# Side-chain swaps in a nanobody against a Lamiales disease resistance protein

The target was a disease resistance protein from a plant of the order Lamiales, possibly a single domain of it. Its site spanned several strands and adjoining loops, mixing charged side chains with aliphatic and aromatic ones.

Target sequence: MNLLGRLQKLPEIDHFPPNIKVLTLSVSQLDEDPMPVLGQLQNLTVLRLLANSYLGEKIVCPPGTFEGLEVLKLWMLKDLKNWELEEGAMKKLKELNIRCCSKLENIPNRLLEQGTFKDLTLTNMPEKFKQTVEMNNPRKVSITVKDYKFTPLPWEQADGTQNGTA

Starting nanobody, 121 residues: QVQLVESGGGLVQAGGSLRLSCAASGYTSNIDGMGWFRQAPGKEREGVAAMYLLFGIILYADSVKGRFTISRDKGKNTVYLQMDSLKPEDTATYYCAAEEWRLYGPDILHWGQGTQVTVSS

A model of the two together, with the target as the first chain:
């Protein structure tokens, strides 16, 4: 399921297809943390939060949420700084992809210690972030770094008016 | 499998223009973005411009801002790179790239064969 375009708020949980396995949010411009709602989707296996899907600084995954989530992709969440993972949340997460989240400070340490967590891909992340993750990687989770030499437009200044080119 | 075919390269004088095109074919439903990379002899491949199809975001390298324009054909998986005010420093092999997302495993960056752009002084 691809939810493309502005939402402001997620639908209530009962408005989602009950067996949704794959969800992509892009340019949704959510100002409230989507994780408490999305984390109740019991069959959700793959979640992609793409550019401007969430505009806030913090996400919190409540206890026991995302029970079946195996893949999380965070792309161009420009203001995201903190991500917290409460007890038992995302306990089956295997793969994490983080791209162009320039203000993100770290990932929850429990993921790096979690036996199911196998692969981390970092693309155009700050050097300090890459160093922090590497220092906290005692299990030697596979880390792939893919950096591109783009000079992004300051897309927070231009992108909302450029939607029609997609 | 995704296949990328570039065209439009050539020899041009400094200050001139070229237009590159790239057509994607095959299983293209999971392509999130398309763009252009370039590689000069003895240098690493570098990003030039990218267009992310799901969110209408366009990115340029600093060295090409204001001179190059990426665009796409709506309803087709074809992207273009309009290159204006070309400089000898733009001389490189230009590669089309497409990013395919997958349910599992890292996203895949597919490459074209490349097209040569040579800018003479």
């Amino acid at each position: 399921m691809n939810l493309l375009g502005r939402l402001q708020k997620l639908p209530e949980i009962d408005h989602f297809p009950p067996n949704i396995k794959v969800l992509t949010l892009s340019v949704s411009q959510l100002d409230e943390d989507p994780m408490p709602v999305l984390g109740q989707l019991q069959n959700l296996t793959v979640l992609r939060l793409l550019a401007n899907s969430y505009l806030g600084e913090k996400i919190v995954c409540p206890p026991g949420t995302f029970e079946g989530l195996e893949v999380l992709k965070l792309w161009m969440l420009k203001d995201l700084k903190n991500w917290e993972l409460e007890e038992g949340a995302m306990k089956k997460l295997k793969e994490l992809n983080i791209r162009c989240c320039s203000k993100l400070e770290n990932i929850p340490n429990r993921l790096l210690e979690q036996g199911t967590f196998k692969d981390l891909t970092l693309t155009n992340m700050p050097e300090k972030f890459k160093q922090t993750v590497e220092m906290n990687n005692p299990r030697k989770v596979s880390i792939t770094v893919k950096d591109y030499k783009f000079t992004p437009l300051p897309w927070e200044q231009a992108d909302g008016t450029q939607n029609g080119t997609a | 499998q995704v296949q990328l075919v570039e065209s439009g390269g050539g020899l041009v004088q400094a200050g001139g223009s070229l237009r590159l095109s790239c057509a994607a074919s095959g299983y293209t439903s999971n392509i999130d973005g398309m763009g252009w990379f370039r590689q000069a002899p003895g240098k690493e491949r570098e990003g030039v411009a990218a267009m992310y199809l799901l969110f209408g975001i366009i990115l340029y390298a600093d060295s090409v801002k204001g001179r190059f324009t990426i665009s796409r054909d709506k309803g087709k998986n074809t992207v273009y790179l309009q290159m204006d005010s070309l400089k000898p420093e733009d001389t490189a092999t230009y590669y089309c790239a497409a990013e395919e997302w997958r349910l599992y495993g890292p996203d895949i960056l597919h490459w074209g064969q490349g097209t040569q752009v040579t800018v003479s002084s």

Numbering runs sequentially along each chain, not by an antibody scheme. All structures were predicted, and every outcome was computed from their interfaces rather than measured.

In the starting design, which served as the first lead, CDR1 and CDR3 formed salt bridges with the target's Arg48, Lys73 and Arg99. CDR2 and the framework lay against nonpolar target residues, including Leu50 and Phe150.

## Serine in place of Gly105

The mutant with serine in place of Gly105, in CDR3, ranked worse than the current lead. Glycine's backbone had hydrogen-bonded to the target's Glu95, which serine only grazed. The binder's neighboring Tyr104 also lost its contacts with the target's Glu70 and Val71, suggesting that even a small side chain disturbed this turn.

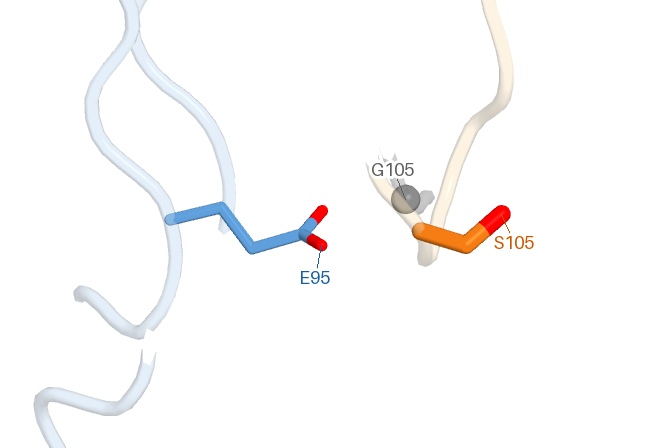
Serine in place of Gly105 near the target's Glu95, with the old side chain gray, the new one orange and target residues blue. Throughout, dashed lines are the polar contacts of just the one model drawn; the text goes by what most predictions agree on, which may be fewer bonds.

## Leucine in place of Tyr52

Leucine in place of Tyr52, in CDR2, left the ranking about level. Tyrosine had rested against the target's Arg99 and hydrogen-bonded to it. In a shifted pose, leucine met the target's Trp75 instead, and this nonpolar contact may have offset the loss.

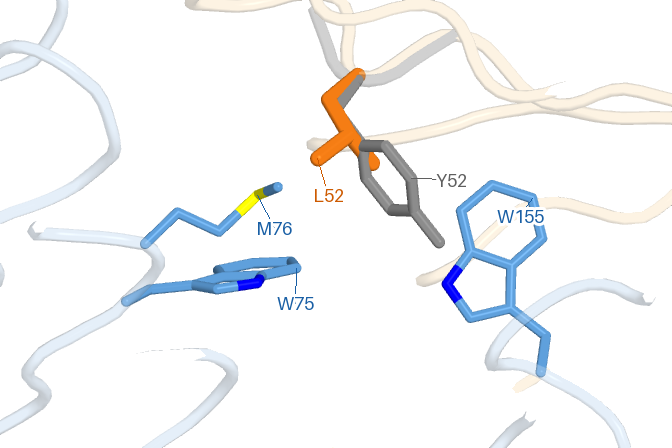
Leucine in place of Tyr52 beside the target's Trp75, Met76 and Trp155, with the old binder laid onto the new pose.

## Arginine in place of Trp101

With arginine in place of Trp101, in CDR3, the mutant ranked much like the current lead. Tryptophan had covered the target's Val22 and Arg48, and arginine still lay along Arg48 despite their like charges. The pose moved, breaking the binder's Asp32 salt bridge but adding contacts with the target's Val27, Val46 and Lys149. Gains and losses apparently balanced.

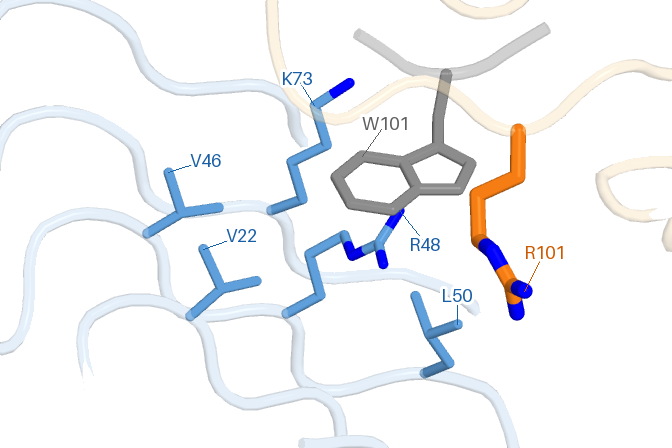
Arginine in place of Trp101 among the target's Val22, Val46, Arg48, Leu50 and Lys73.

## Aspartate in place of Tyr52

Aspartate in place of Tyr52 made binding far less likely, by the model. No reliable pose emerged, although an acid might have been expected to suit tyrosine's partner, the target's Arg99. Since leucine had been tolerated, the position probably needed nonpolar bulk.

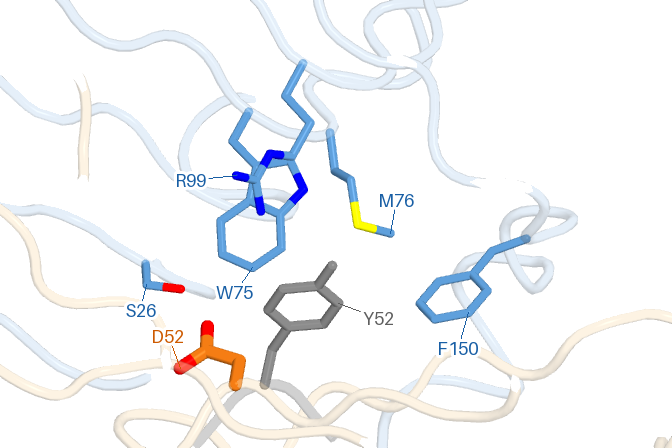
Aspartate in place of Tyr52, with the target's Ser26, Trp75, Met76, Arg99 and Phe150.

## Isoleucine in place of Glu99

The swap to isoleucine in place of Glu99, in CDR3, was computed to be strongly unfavorable. Glutamate had formed a salt bridge with the target's Arg99, which isoleucine could not supply, and the mutant could not be placed with confidence. The charge pair may have anchored the loop.

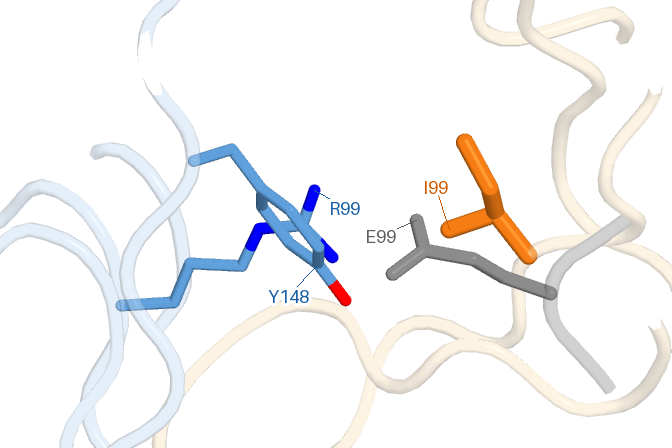
Isoleucine in place of Glu99, laid onto the earlier design's pose near the target's Arg99 and Tyr148.

## Tyrosine in place of Gly56

Tyrosine in place of Gly56, in CDR2, made no clear difference to the ranking. Glycine had lacked a steady partner, whereas the ring reached the target's Val27, and the binder's Leu54 gained contact with the target's Leu50. The contacts did not explain why this extra packing brought no benefit.

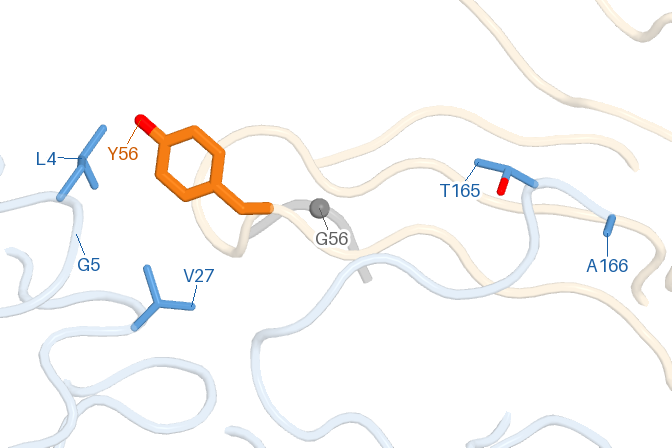
Tyrosine in place of Gly56, with the target's Leu4, Gly5, Val27, Thr165 and Ala166.

## Tyrosine in place of Gly105

A mutant carrying tyrosine in place of Gly105 ranked far lower. Where glycine had bonded to the target's Glu95, the variant gave no dependable pose. Together with serine, this suggested that the turn had little room for a side chain or needed glycine's backbone flexibility.

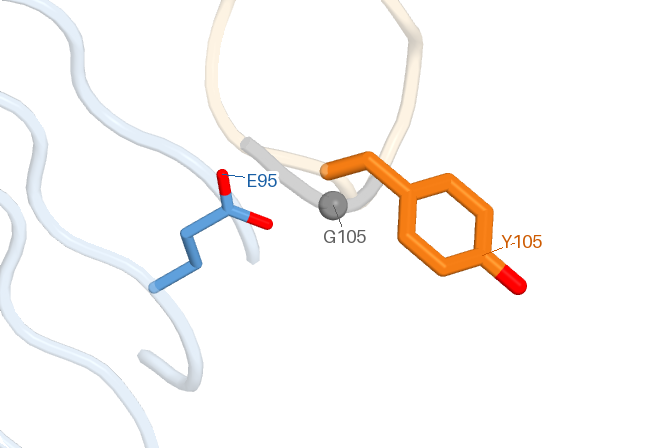
Tyrosine in place of Gly105 near the target's Glu95.

## Asparagine in place of Asp107

Asparagine in place of Asp107, in CDR3, ranked better, and this mutant became the current lead. Aspartate had formed a salt bridge with the target's Lys73, while the neutral amide only brushed Lys73, Arg99 and Lys146. The pose shifted, and the backbone of the binder's Gly105 gained a hydrogen bond to Lys73. Releasing the salt bridge may have let the loop settle more favorably.

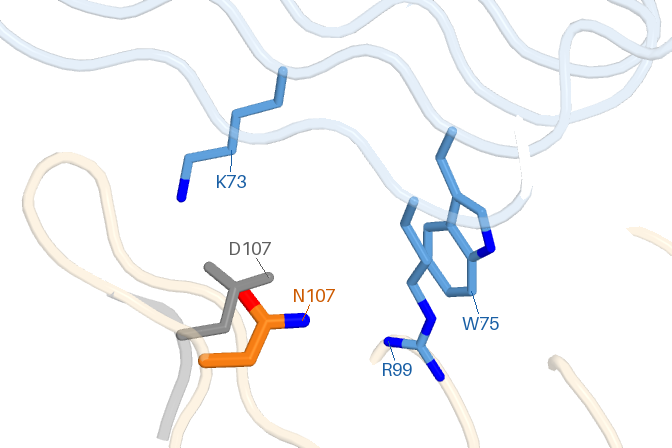
Asparagine in place of Asp107 beside the target's Lys73, Trp75 and Arg99.

## Glutamate in place of Trp101

Glutamate in place of Trp101 ranked lower than the current lead, which now carried Asn107. Like tryptophan, it lay against the target's Arg48, and it added salt bridges to Arg48 and Lys73. However, the pose changed, the binder's Leu103 left the target's Val22, and the Gly105 bond to Lys73 disappeared. Charge pairing seemingly could not repay those losses.

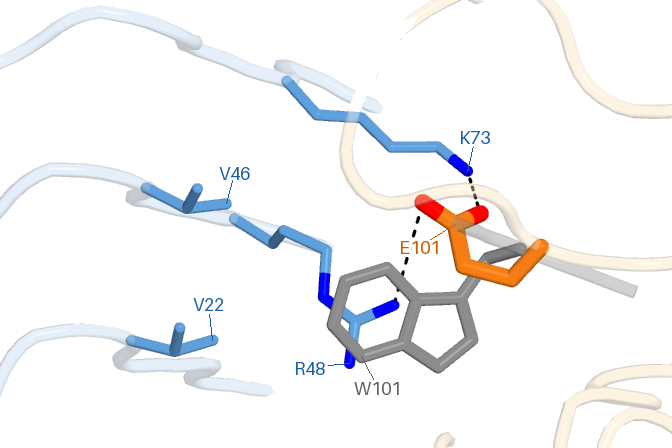
Glutamate in place of Trp101 among the target's Val22, Val46, Arg48 and Lys73.

## Phenylalanine in place of Leu54

The ranking held roughly steady with phenylalanine in place of Leu54, in CDR2. Both side chains rested on the target's Leu4, so either hydrophobic shape appeared sufficient.

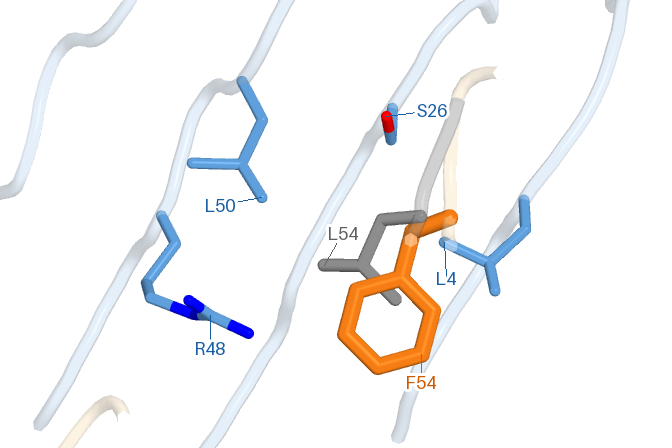
Phenylalanine in place of Leu54, with the target's Leu4, Ser26, Arg48 and Leu50.

## Alanine in place of Asp32

Alanine in place of Asp32, in CDR1, was computed to be about neutral. Aspartate had paired with the target's Arg48 and touched Trp75, whereas alanine kept no lasting contact. The binder moved and lost the Gly105 bond to Lys73, but CDR2 gained contacts with the target's Thr24, Ser26 and Ala51, which perhaps compensated.

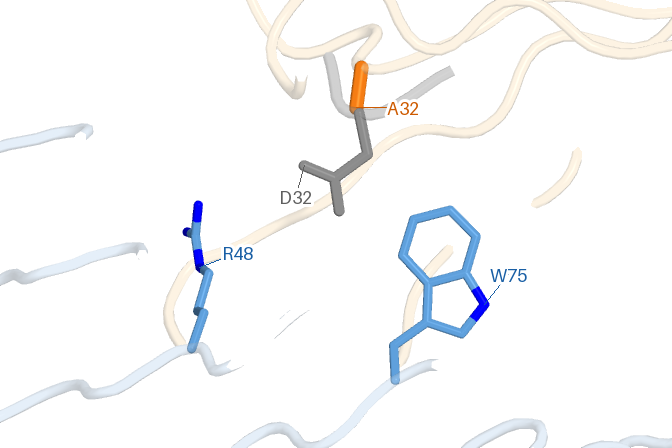
Alanine in place of Asp32 near the target's Arg48 and Trp75.

## Threonine in place of Trp101

With threonine in place of Trp101, the mutant ranked far worse. The short, branched side chain scarcely reached the target's Arg48, which tryptophan had covered. In the altered pose, the target's Lys73 bonded to the binder's Asn107 instead of Gly105. Given the tolerance for arginine, reach probably mattered here.

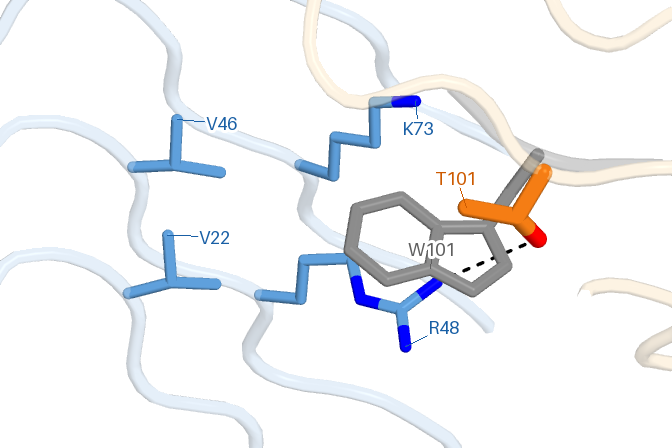
Threonine in place of Trp101 among the target's Val22, Val46, Arg48 and Lys73.

## Leucine in place of Phe55

Leucine in place of Phe55, in CDR2, ranked higher and was carried forward with Asn107 as the current lead. Phenylalanine had touched the target's Val27 and Ala51, while leucine nestled against Leu50, Ala51 and Trp75. The smaller, branched side chain probably fitted this nonpolar patch better than a flat ring.

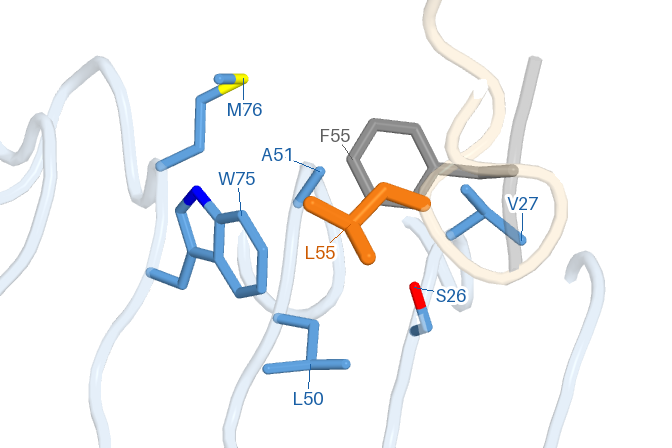
Leucine in place of Phe55 among the target's Ser26, Val27, Leu50, Ala51, Trp75 and Met76.

## Phenylalanine in place of Gly33

By the model, phenylalanine in place of Gly33, in CDR1, left the nanobody much less likely to bind. Glycine had made no steady contact, and the ring only skimmed the target's Phe150. Despite new contacts with the target's Tyr148 and Met76, the shifted binder lost Leu55's packing on Trp75 and backbone bonds to Ser26 and Lys73. The added bulk may have displaced the neighboring loops.

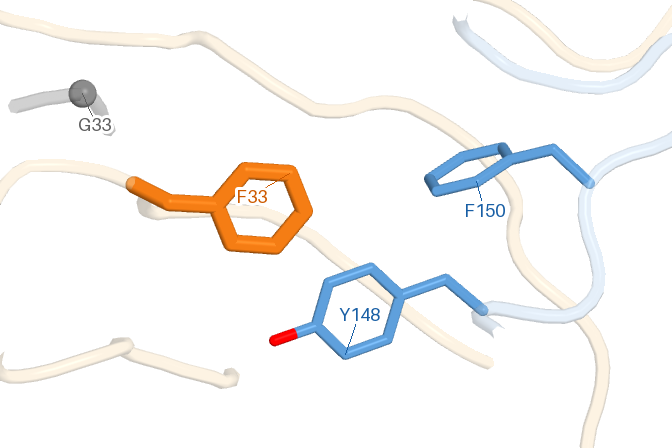
Phenylalanine in place of Gly33 near the target's Tyr148 and Phe150.

## Glutamate in place of Trp101, alongside Leu55

Glutamate in place of Trp101, now in the lead carrying Leu55, again ranked worse. It exchanged tryptophan's packing on the target's Arg48 for a salt bridge, while the pose shifted and the binder's Asp32 lost its own bridge to that arginine. The two acids may have competed for one partner.

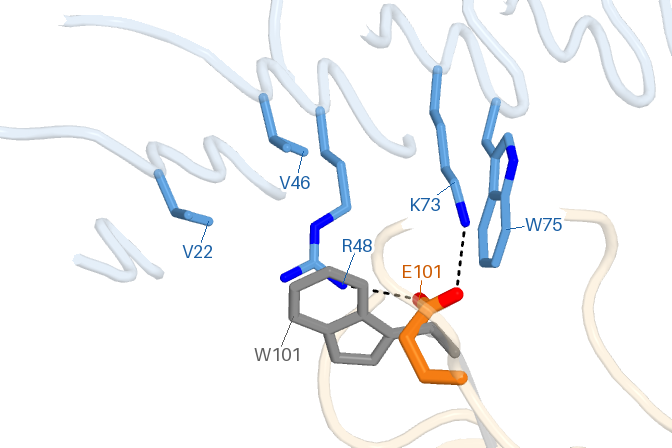
Glutamate in place of Trp101 among the target's Val22, Val46, Arg48, Lys73 and Trp75.

## What this target wants from a binder

The best design carried asparagine in place of Asp107 and leucine in place of Phe55. It ranked far better than the start, and its predicted interface was moderately confident.

Final sequence: QVQLVESGGGLVQAGGSLRLSCAASGYTSNIDGMGWFRQAPGKEREGVAAMYLLLGIILYADSVKGRFTISRDKGKNTVYLQMDSLKPEDTATYYCAAEEWRLYGPNILHWGQGTQVTVSS

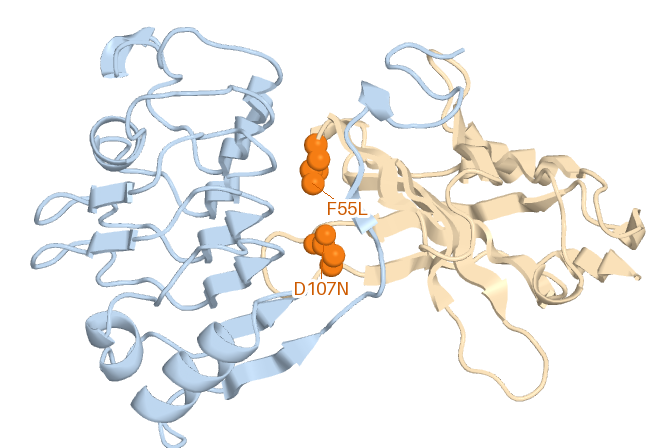
The final complex, with the target pale blue, the binder pale orange and side chains that differ from the start as orange spheres.

The predictions favored a hydrophobic CDR2: leucine at 55 against the target's Leu50, Ala51 and Trp75, tyrosine or leucine at 52, and leucine or phenylalanine at 54. The binder's Phe37 and Leu59 covered the target's Phe150, though neither was varied.

In CDR3, they favored glutamate at 99 opposite the target's Arg99, a long side chain such as tryptophan at 101 across Arg48, and neutral asparagine at 107. Glycine suited 105, where the backbone bonded to the target's Lys73 and Glu95.

The predictions argued against bulk at binder position 33, side chains at 105, isoleucine at 99, threonine at 101, and acids at 52 or 101. Although the site offered several positive charges, an acid was computed to help only in the right place.